# Side-chain changes in a minibinder against a HicB family protein

The target is a HicB family protein from Finegoldia magna.

Target sequence: MKNDILYPVVMSKEDGRYFAQCYDYEEIYAEGDTIEEALKNIKEVFGLIFYDFEEDEYKKASNIEDIMKELKEGEFVVYVNVWLPYEFSKVKVVNTKKTLTIPNHLNMLGQYKNINFSKILTEALEKELNVK

Starting binder sequence: NDDDEEEKFLAAAKYGLELFQQLMDAGRESADGKPYDFFLIIPNKKDPPEIEIRMNVGNTRYTYTIDKDFDIEKEVEDLDDDDDDDDDDDQ

Predicted structure:
Amino acid sequence: MKNDILYPVVMSKEDGRYFAQCYDYEEIYAEGDTIEEALKNIKEVFGLIFYDFEEDEYKKASNIEDIMKELKEGEFVVYVNVWLPYEFSKVKVVNTKKTLTIPNHLNMLGQYKNINFSKILTEALEKELNVK
Amino acid sequence: NDDDEEEKFLAAAKYGLELFQQLMDAGRESADGKPYDFFLIIPNKKDPPEIEIRMNVGNTRYTYTIDKDFDIEKEVEDLDDDDDDDDDDDQ
């Protein structure tokens, strides 16, 4: 079951900004004006990096004892829970086909008015899911 | 005596991680489709020595603070409050 992941993130604050880097994946890093913002941003990077991972490609998270030995002054550790289905949904790379049925009269009227069914559906889904 | 304090803090951090994992399952179920954000903050030994579990579920924040002696404090906060009590004058 790989719907959740839990990895340690090493964080620091410099010049009023927080920097976050996953201990086990150097390429997974982000920053923000608050801890919460930096964590939100790094969760999106987790989504981008892991998007096409197979289950056997995930590294085992390092234990806290080893990480604490290597912490530098001003650094601290945050274990962050990442809900992968949510973060994967934010990867805006490819439109996908979805086959649907709608009432015939709506189809006929829509065609007559030359509306963009995909655009309308996308906008409705964005509103219903509270995403932009 | 610094080595003893480091061992206590590491033990508290390991305990905090174990507790956090248990709380994540319960918190996700309690969220019941609401937005949630769960994380565990483990400070460097030179920083304040308290470990914090922060769990935001909907508009409610639950904060668990664990110290070196394994004392746990729980706080519950309503994030929707447009309250006036974020006064920094309080020392």

All structures described here are computer predictions, and each outcome is calculated from the modelled interface, not measured.

Step 1. The binder receives leucine in place of Met24, a first-helix residue that rests against target Leu6 and Asn81. The change is predicted to be harmless but brings no gain, so the starting design remains the incumbent, the best design so far. Leucine keeps the contact with Asn81 and loses the one with Leu6, which suggests some tolerance for a shorter nonpolar side chain here.

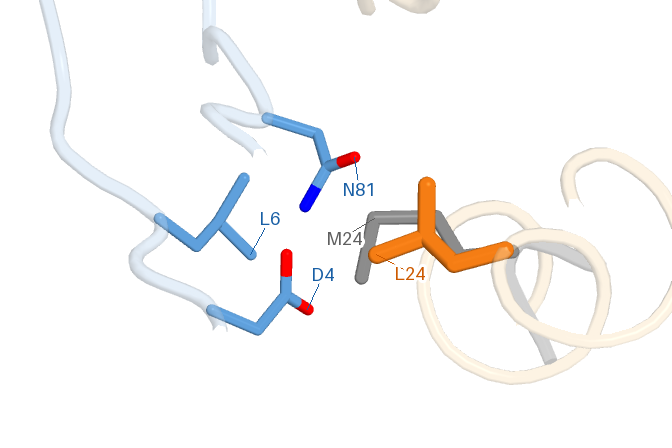
Leucine in place of binder Met24, with the old side chain in gray, the new one in orange, and target Asp4, Leu6 and Asn81 in blue. The close-ups each come from a single predicted structure, whose polar contacts are dashed; some don't hold up in repeat predictions, and the text doesn't count them.

Step 2. Tyrosine goes in place of both Lys14 and Phe38. In the first helix, Lys14 forms a salt bridge with target Glu65; in the first strand, Phe38 lies against target Asn81 and pairs with its backbone. Computed binding goes down sharply, and the pair is discarded. Tyr14 trades the salt bridge for contact with target Ile64, while Tyr38 stays bonded to Asn81. Losing the charge pair may contribute, but this step cannot separate the two changes.

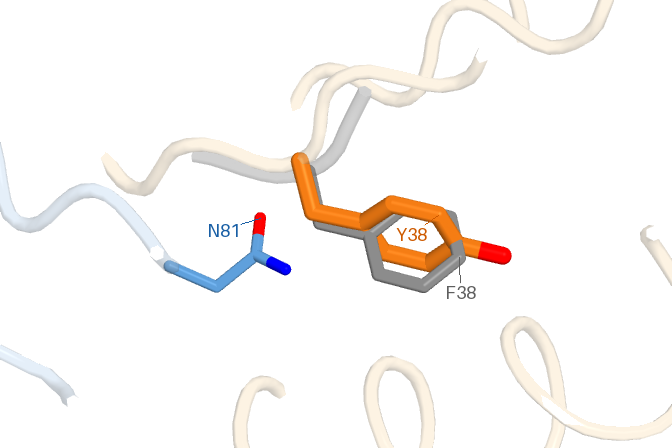
Tyrosine in place of binder Phe38, beside target Asn81.

Step 3. The first helix takes tryptophan in place of Leu17, which touches target Tyr79. This is predicted to be harmful, and leucine stays. The indole reaches target Leu6 as well as Tyr79, but binder Gln21, Met24 and Tyr36 lose their contacts with target Leu6, Asn81 and Trp83, respectively. The bulky ring probably makes room for itself at its neighbours' expense.

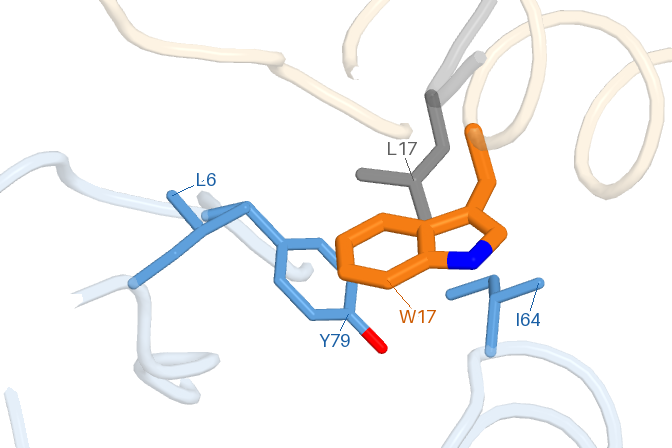
Tryptophan in place of binder Leu17, with target Leu6, Ile64 and Tyr79.

Step 4. The first strand receives phenylalanine in place of Leu40 and aspartate in place of Ile42. The original residues form backbone hydrogen bonds with target Tyr79 and Val77, respectively; both touch Tyr79, and Ile42 also meets target Ile64. The pair is predicted to be very harmful and is dropped. The binder shifts, leaving Phe40 only grazing target Val77 and Val78, and Asp42 grazing target Phe76. Backbone pairing disappears at both positions and at binder Phe38. A charge on a nonpolar surface, a larger ring, or both may prevent the strands from lining up.

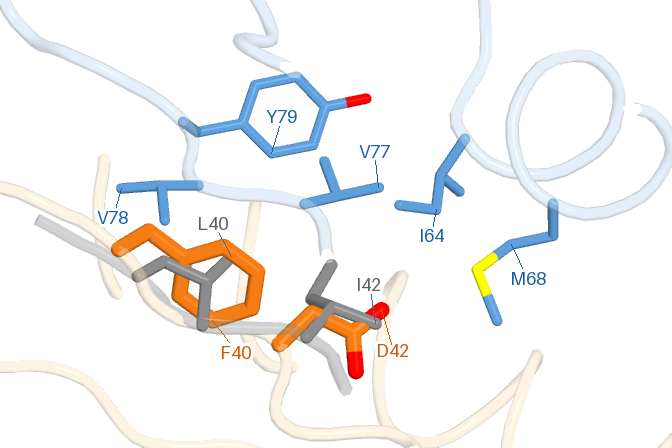
Phenylalanine and aspartate in place of binder Leu40 and Ile42, with target Ile64, Met68, Val77, Val78 and Tyr79.

Step 5. The change is isoleucine in place of Leu40, the strand residue that sits against target Tyr79 and bonds to its backbone. Computed binding goes up, and this design becomes the incumbent. Ile40 preserves those interactions. Elsewhere, binder Leu17 gains target Ile64, and binder Arg28 settles against target Asp4 and hydrogen-bonds to target Asn81, although binder Gln21 loses target Leu6. Isoleucine branches next to the backbone and favors strand geometry, so it may steady the pairing and help seat the helix.

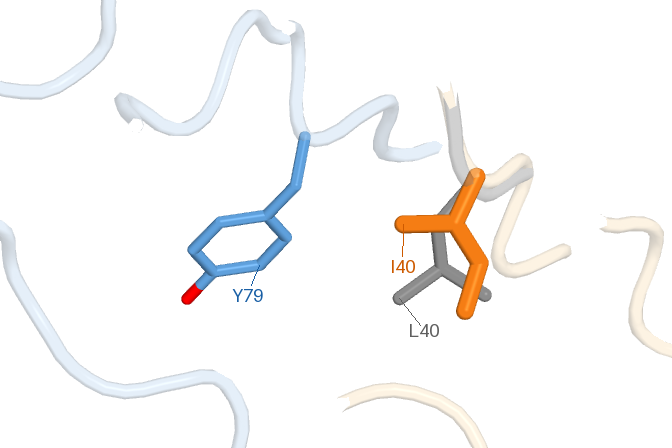
Isoleucine in place of binder Leu40, beside target Tyr79.

Step 6. Glycine in place of Leu10 accompanies serine in place of Ile42. The helical leucine touches target Glu65, and the isoleucine lies against target Ile64 and Tyr79. Together the changes are predicted to be severely harmful, and neither is kept. The binder cannot be placed reliably on the target, so no new contacts can be described. Both changes remove nonpolar surface, and glycine also tends to destabilize helices; either effect could be responsible.

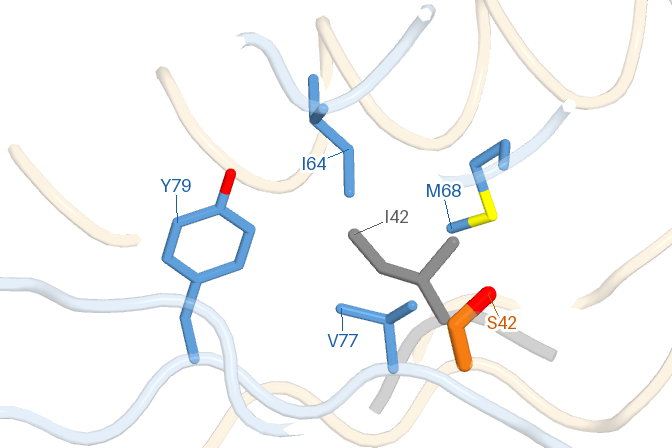
Serine in place of binder Ile42, with target Ile64, Met68, Val77 and Tyr79.

Step 7. The binder takes isoleucine in place of Phe38, the strand partner of target Asn81. Computed binding goes down, and the incumbent stands. Ile38 retains the backbone pairing and binder Phe20 gains target Tyr79 and Val80. However, binder Met24 loses target Leu6, and binder Arg28 loses its close fit to target Asp4 and its hydrogen bond to Asn81. The phenyl ring may help position the helix, a role that strand preference alone would not fill.

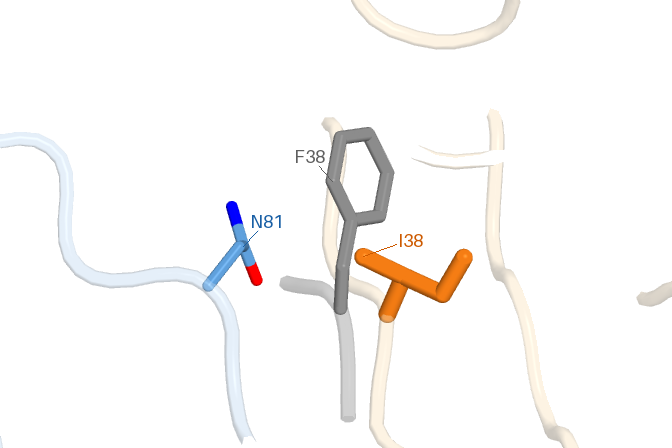
Isoleucine in place of binder Phe38, next to target Asn81.

Step 8. The binder's acidic tail receives glutamate in place of Asp88, which has no lasting contact with the target. Computed binding is essentially unchanged, and the change is not carried forward. Glutamate finds no stable partner either, consistent with a charge-preserving swap outside the interface.

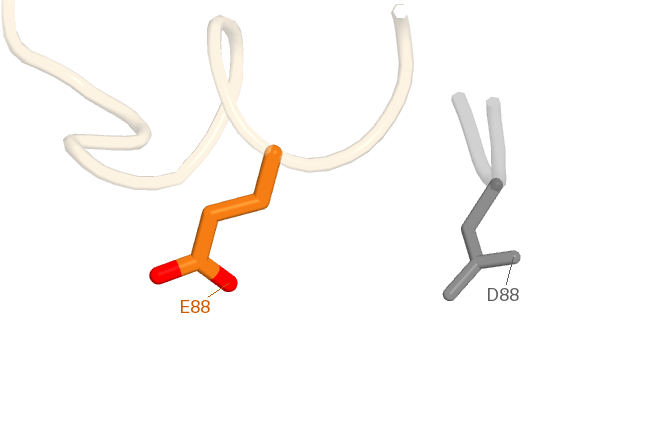
Glutamate in place of binder Asp88, with the old binder overlaid on the new pose and no target residue near enough to draw.

Step 9. This step combines alanine in place of Met24, which touches target Leu6 and Asn81, with glycine in place of Ile42, which touches target Ile64 and Tyr79. Computed binding goes down steeply, and both are set aside. The prediction yields no trustworthy arrangement of the complex. Trimming these side chains probably removes too much nonpolar contact, and glycine may loosen the strand, though the share of each change is unknown.

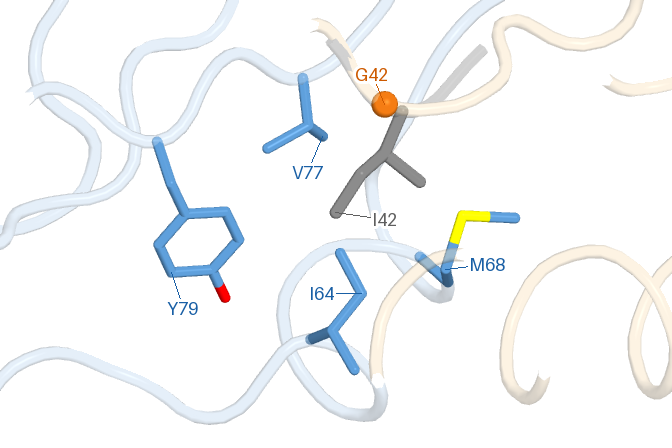
Glycine in place of binder Ile42, with target Ile64, Met68, Val77 and Tyr79.

Step 10. The changes are valine in place of Phe39 and proline in place of Lys45. The phenyl ring spans target Glu36, Leu39, Val78 and Val80, while the loop lysine only brushes target Met68. The pair is predicted to be harmless, without displacing the incumbent. Val39 keeps only the target valines, and Pro45 makes fuller contact with Met68. A smaller nonpolar residue may suffice at binder position 39, or the proline may offset a loss there.

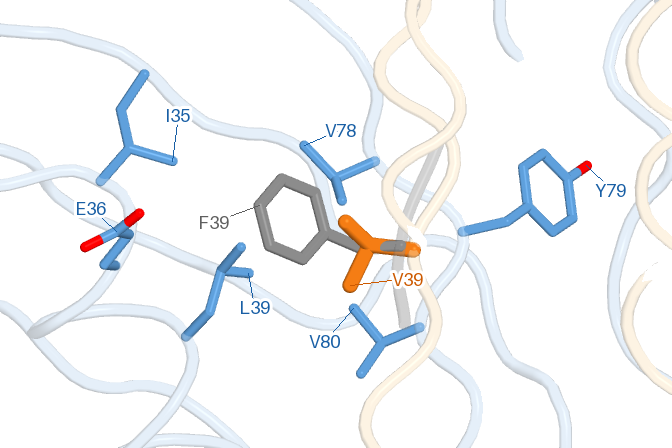
Valine in place of binder Phe39, with target residues including Glu36, Leu39, Val78 and Val80.

Step 11. Tyrosine in place of Ile40 comes with lysine in place of Arg61. Ile40 pairs with target Tyr79, and Arg61, in the binder's third strand, forms a salt bridge with target Glu36. The combination is predicted to be strongly harmful and is rejected. Tyr40 stays paired with Tyr79, but Lys61 has no persistent partner, and the contacts that binder Leu17 and Arg28 gain in step 5 vanish. The missing salt bridge and crowding by the ring are both plausible causes.

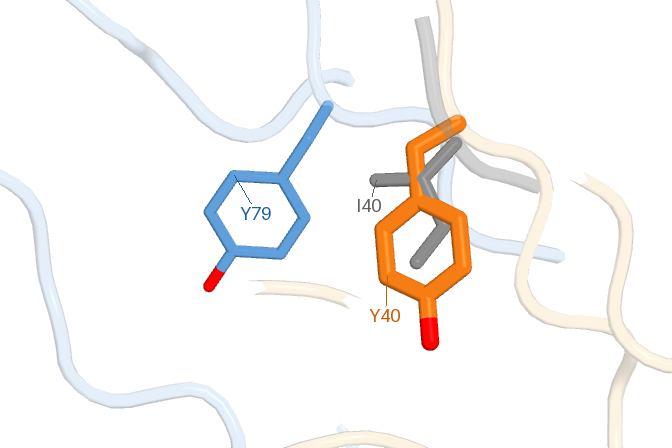
Tyrosine in place of binder Ile40, beside target Tyr79.

Step 12. The binder receives glutamine in place of Leu17 and phenylalanine in place of Ile42, two residues that each lie against target Ile64 and Tyr79. Computed binding goes down by a wide margin, leaving the incumbent as it is. Gln17 loses Tyr79, whereas Phe42 keeps the earlier contacts and also leans on target Val77. The salt bridge from binder Lys14 to target Glu65 breaks. A polar amide may suit this nonpolar patch poorly, or the larger ring may push the helix aside.

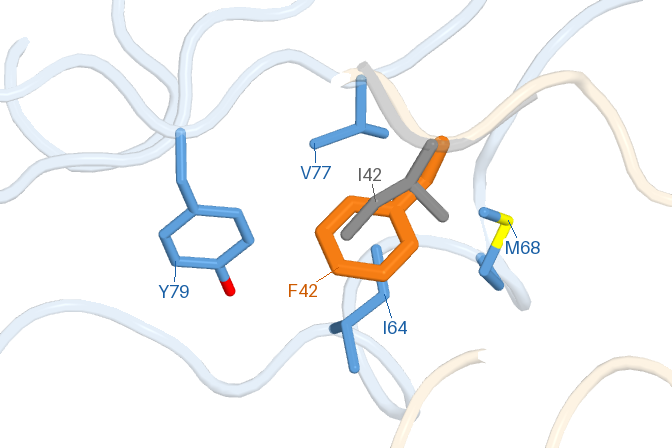
Phenylalanine in place of binder Ile42, with target Ile64, Met68, Val77 and Tyr79.

Step 13. The first strand takes glutamate in place of Asp37, the salt-bridge partner of target Lys43, and glutamine in place of Phe39, which covers target Glu36, Leu39, Val78 and Val80. These changes are predicted to be very harmful and are not retained. Glu37 only skims target Lys43 and Asn81, and Gln39 holds on to target Leu39 alone. The salt bridge may depend on side-chain length as well as charge, and glutamine is probably a poor match for the valines, but neither effect is isolated.

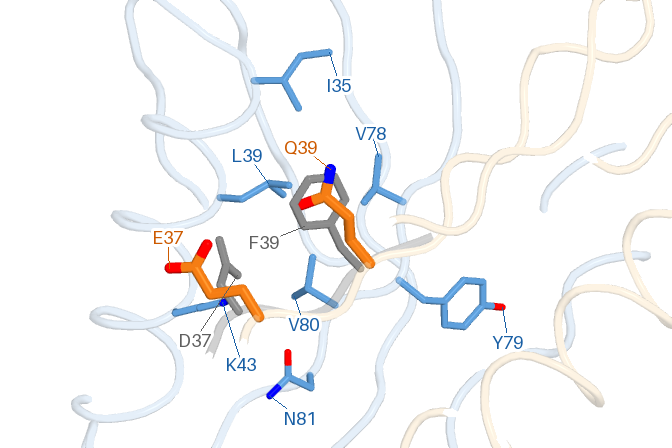
Glutamate and glutamine in place of binder Asp37 and Phe39, with target residues including Leu39, Lys43, Val78, Val80 and Asn81.

Step 14. Tyrosine in place of Phe38, opposite target Asn81, is now the only change. Computed binding goes down sharply, so phenylalanine stays. The backbone pairing survives and binder Pro35 reaches target Asn130, but binder Met24 loses target Leu6 and binder Arg28 loses its hydrogen bond to Asn81. The same losses occur with isoleucine in step 7, suggesting a closely fitted site that tolerates even an added hydroxyl poorly. This change could also account for much of the decline in step 2.

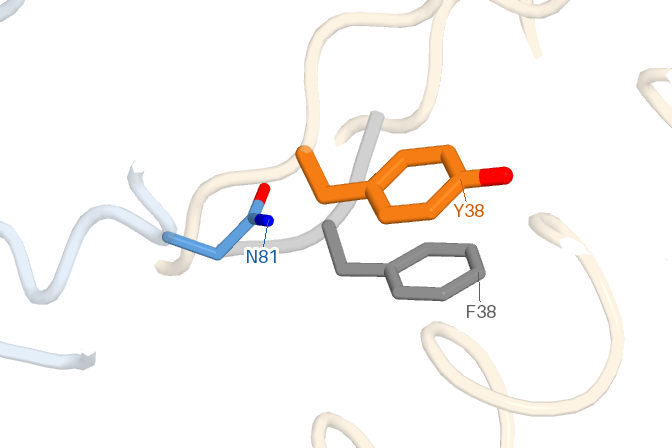
Tyrosine in place of binder Phe38, shown with target Asn81.

Step 15. Phenylalanine in place of Tyr36 is paired with histidine in place of Asn44. Tyr36 rests on target Trp83; Asn44 touches target Leu71 and hydrogen-bonds to the backbone of target Lys72 and Glu75. Computed binding holds about level, and the incumbent remains. Phe36 still meets Trp83, while His44 bonds to the Leu71 backbone and lies along the target loop from Leu71 to Glu73. The new loop contacts may roughly compensate for the old ones.

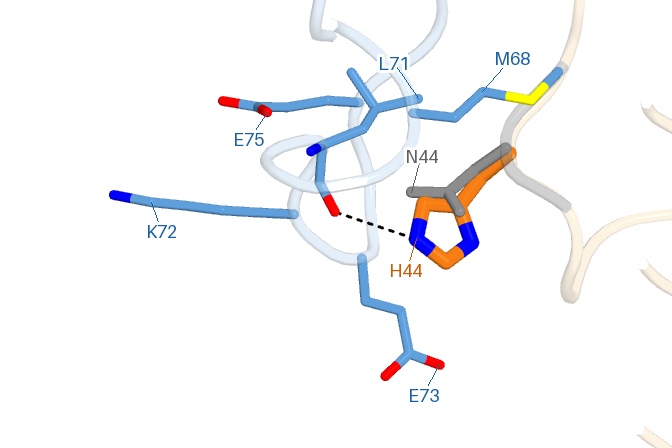
Histidine in place of binder Asn44, with target Met68, Leu71, Lys72, Glu73 and Glu75.

Step 16. A binder loop receives arginine in place of Lys34, which has no consistent target partner. The change is predicted to be harmless, with no clear benefit, and is left out. Arg34 makes only glancing contact with target Trp83, probably too little to matter.

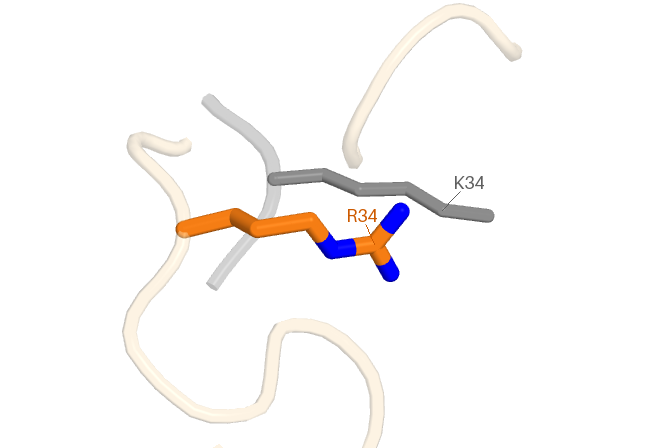
Arginine in place of binder Lys34, with no target residue close enough to draw.

Step 17. The changes are lysine in place of Arg28 and tyrosine in place of Pro35. Arg28 forms a salt bridge with target Asp4 and a hydrogen bond with target Asn81, whereas the loop proline has no stable target contact. The pair is predicted to be helpful and gives a new incumbent. Lys28 preserves the arginine's interactions. Tyr35 nestles against target Trp83, Tyr86 and Val131 and forms a backbone hydrogen bond with target Leu129. This added patch offers a plausible explanation, but neither change is tested alone, so the gain belongs to the pair.

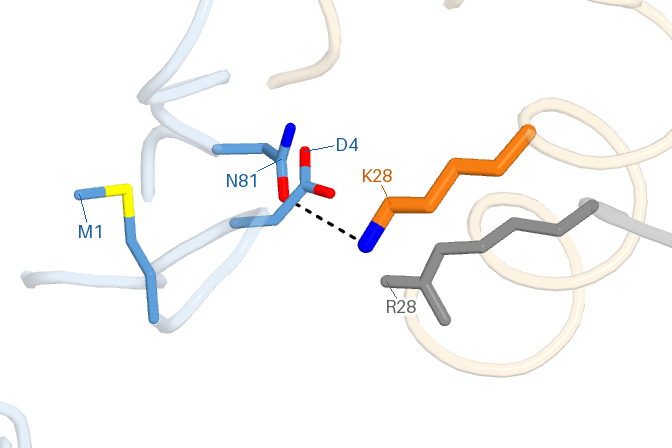
Lysine in place of binder Arg28, with target Met1, Asp4 and Asn81.

The best design overall carries isoleucine in place of Leu40, lysine in place of Arg28 and tyrosine in place of Pro35. Its computed binding is far better than that of the starting design, and its interface is predicted with confidence.

Final binder sequence: NDDDEEEKFLAAAKYGLELFQQLMDAGKESADGKYYDFFIIIPNKKDPPEIEIRMNVGNTRYTYTIDKDFDIEKEVEDLDDDDDDDDDDDQ

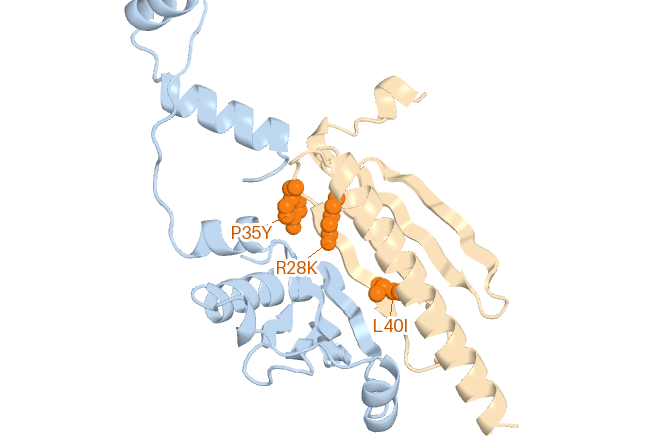
The whole final complex, with the target in pale blue, the binder in pale orange, and side chains that differ from the start as orange spheres.

Against this target, the predictions favor a binder strand whose positions 38, 40 and 42 pair with the backbone of target Asn81, Tyr79 and Val77. Among the residues tried, phenylalanine suits position 38 and isoleucine suits positions 40 and 42. Between them, nonpolar residues at binder positions 39 and 41 cover the surface around target Val78. The binder helix supports this core with medium-sized nonpolar side chains: leucine at 17, against target Ile64 and Tyr79, and methionine or leucine at 24.

Around the core, the favored design places positive residues at 14 and 28 opposite target Glu65 and Asp4, arginines at 54 and 61 opposite target Glu36, and aspartate at 37 opposite target Lys43. It also has aromatic rings at 35 and 36 against target Trp83, and a hydrogen-bonding side chain at 44 beside the target loop around Lys72. The predictions disfavor tyrosine or isoleucine at 38 and tryptophan at 17. On the less certain evidence of paired changes, they also discourage aromatic residues at 40, glutamine at 17 or 39, and tiny, polar, charged or aromatic residues at 42.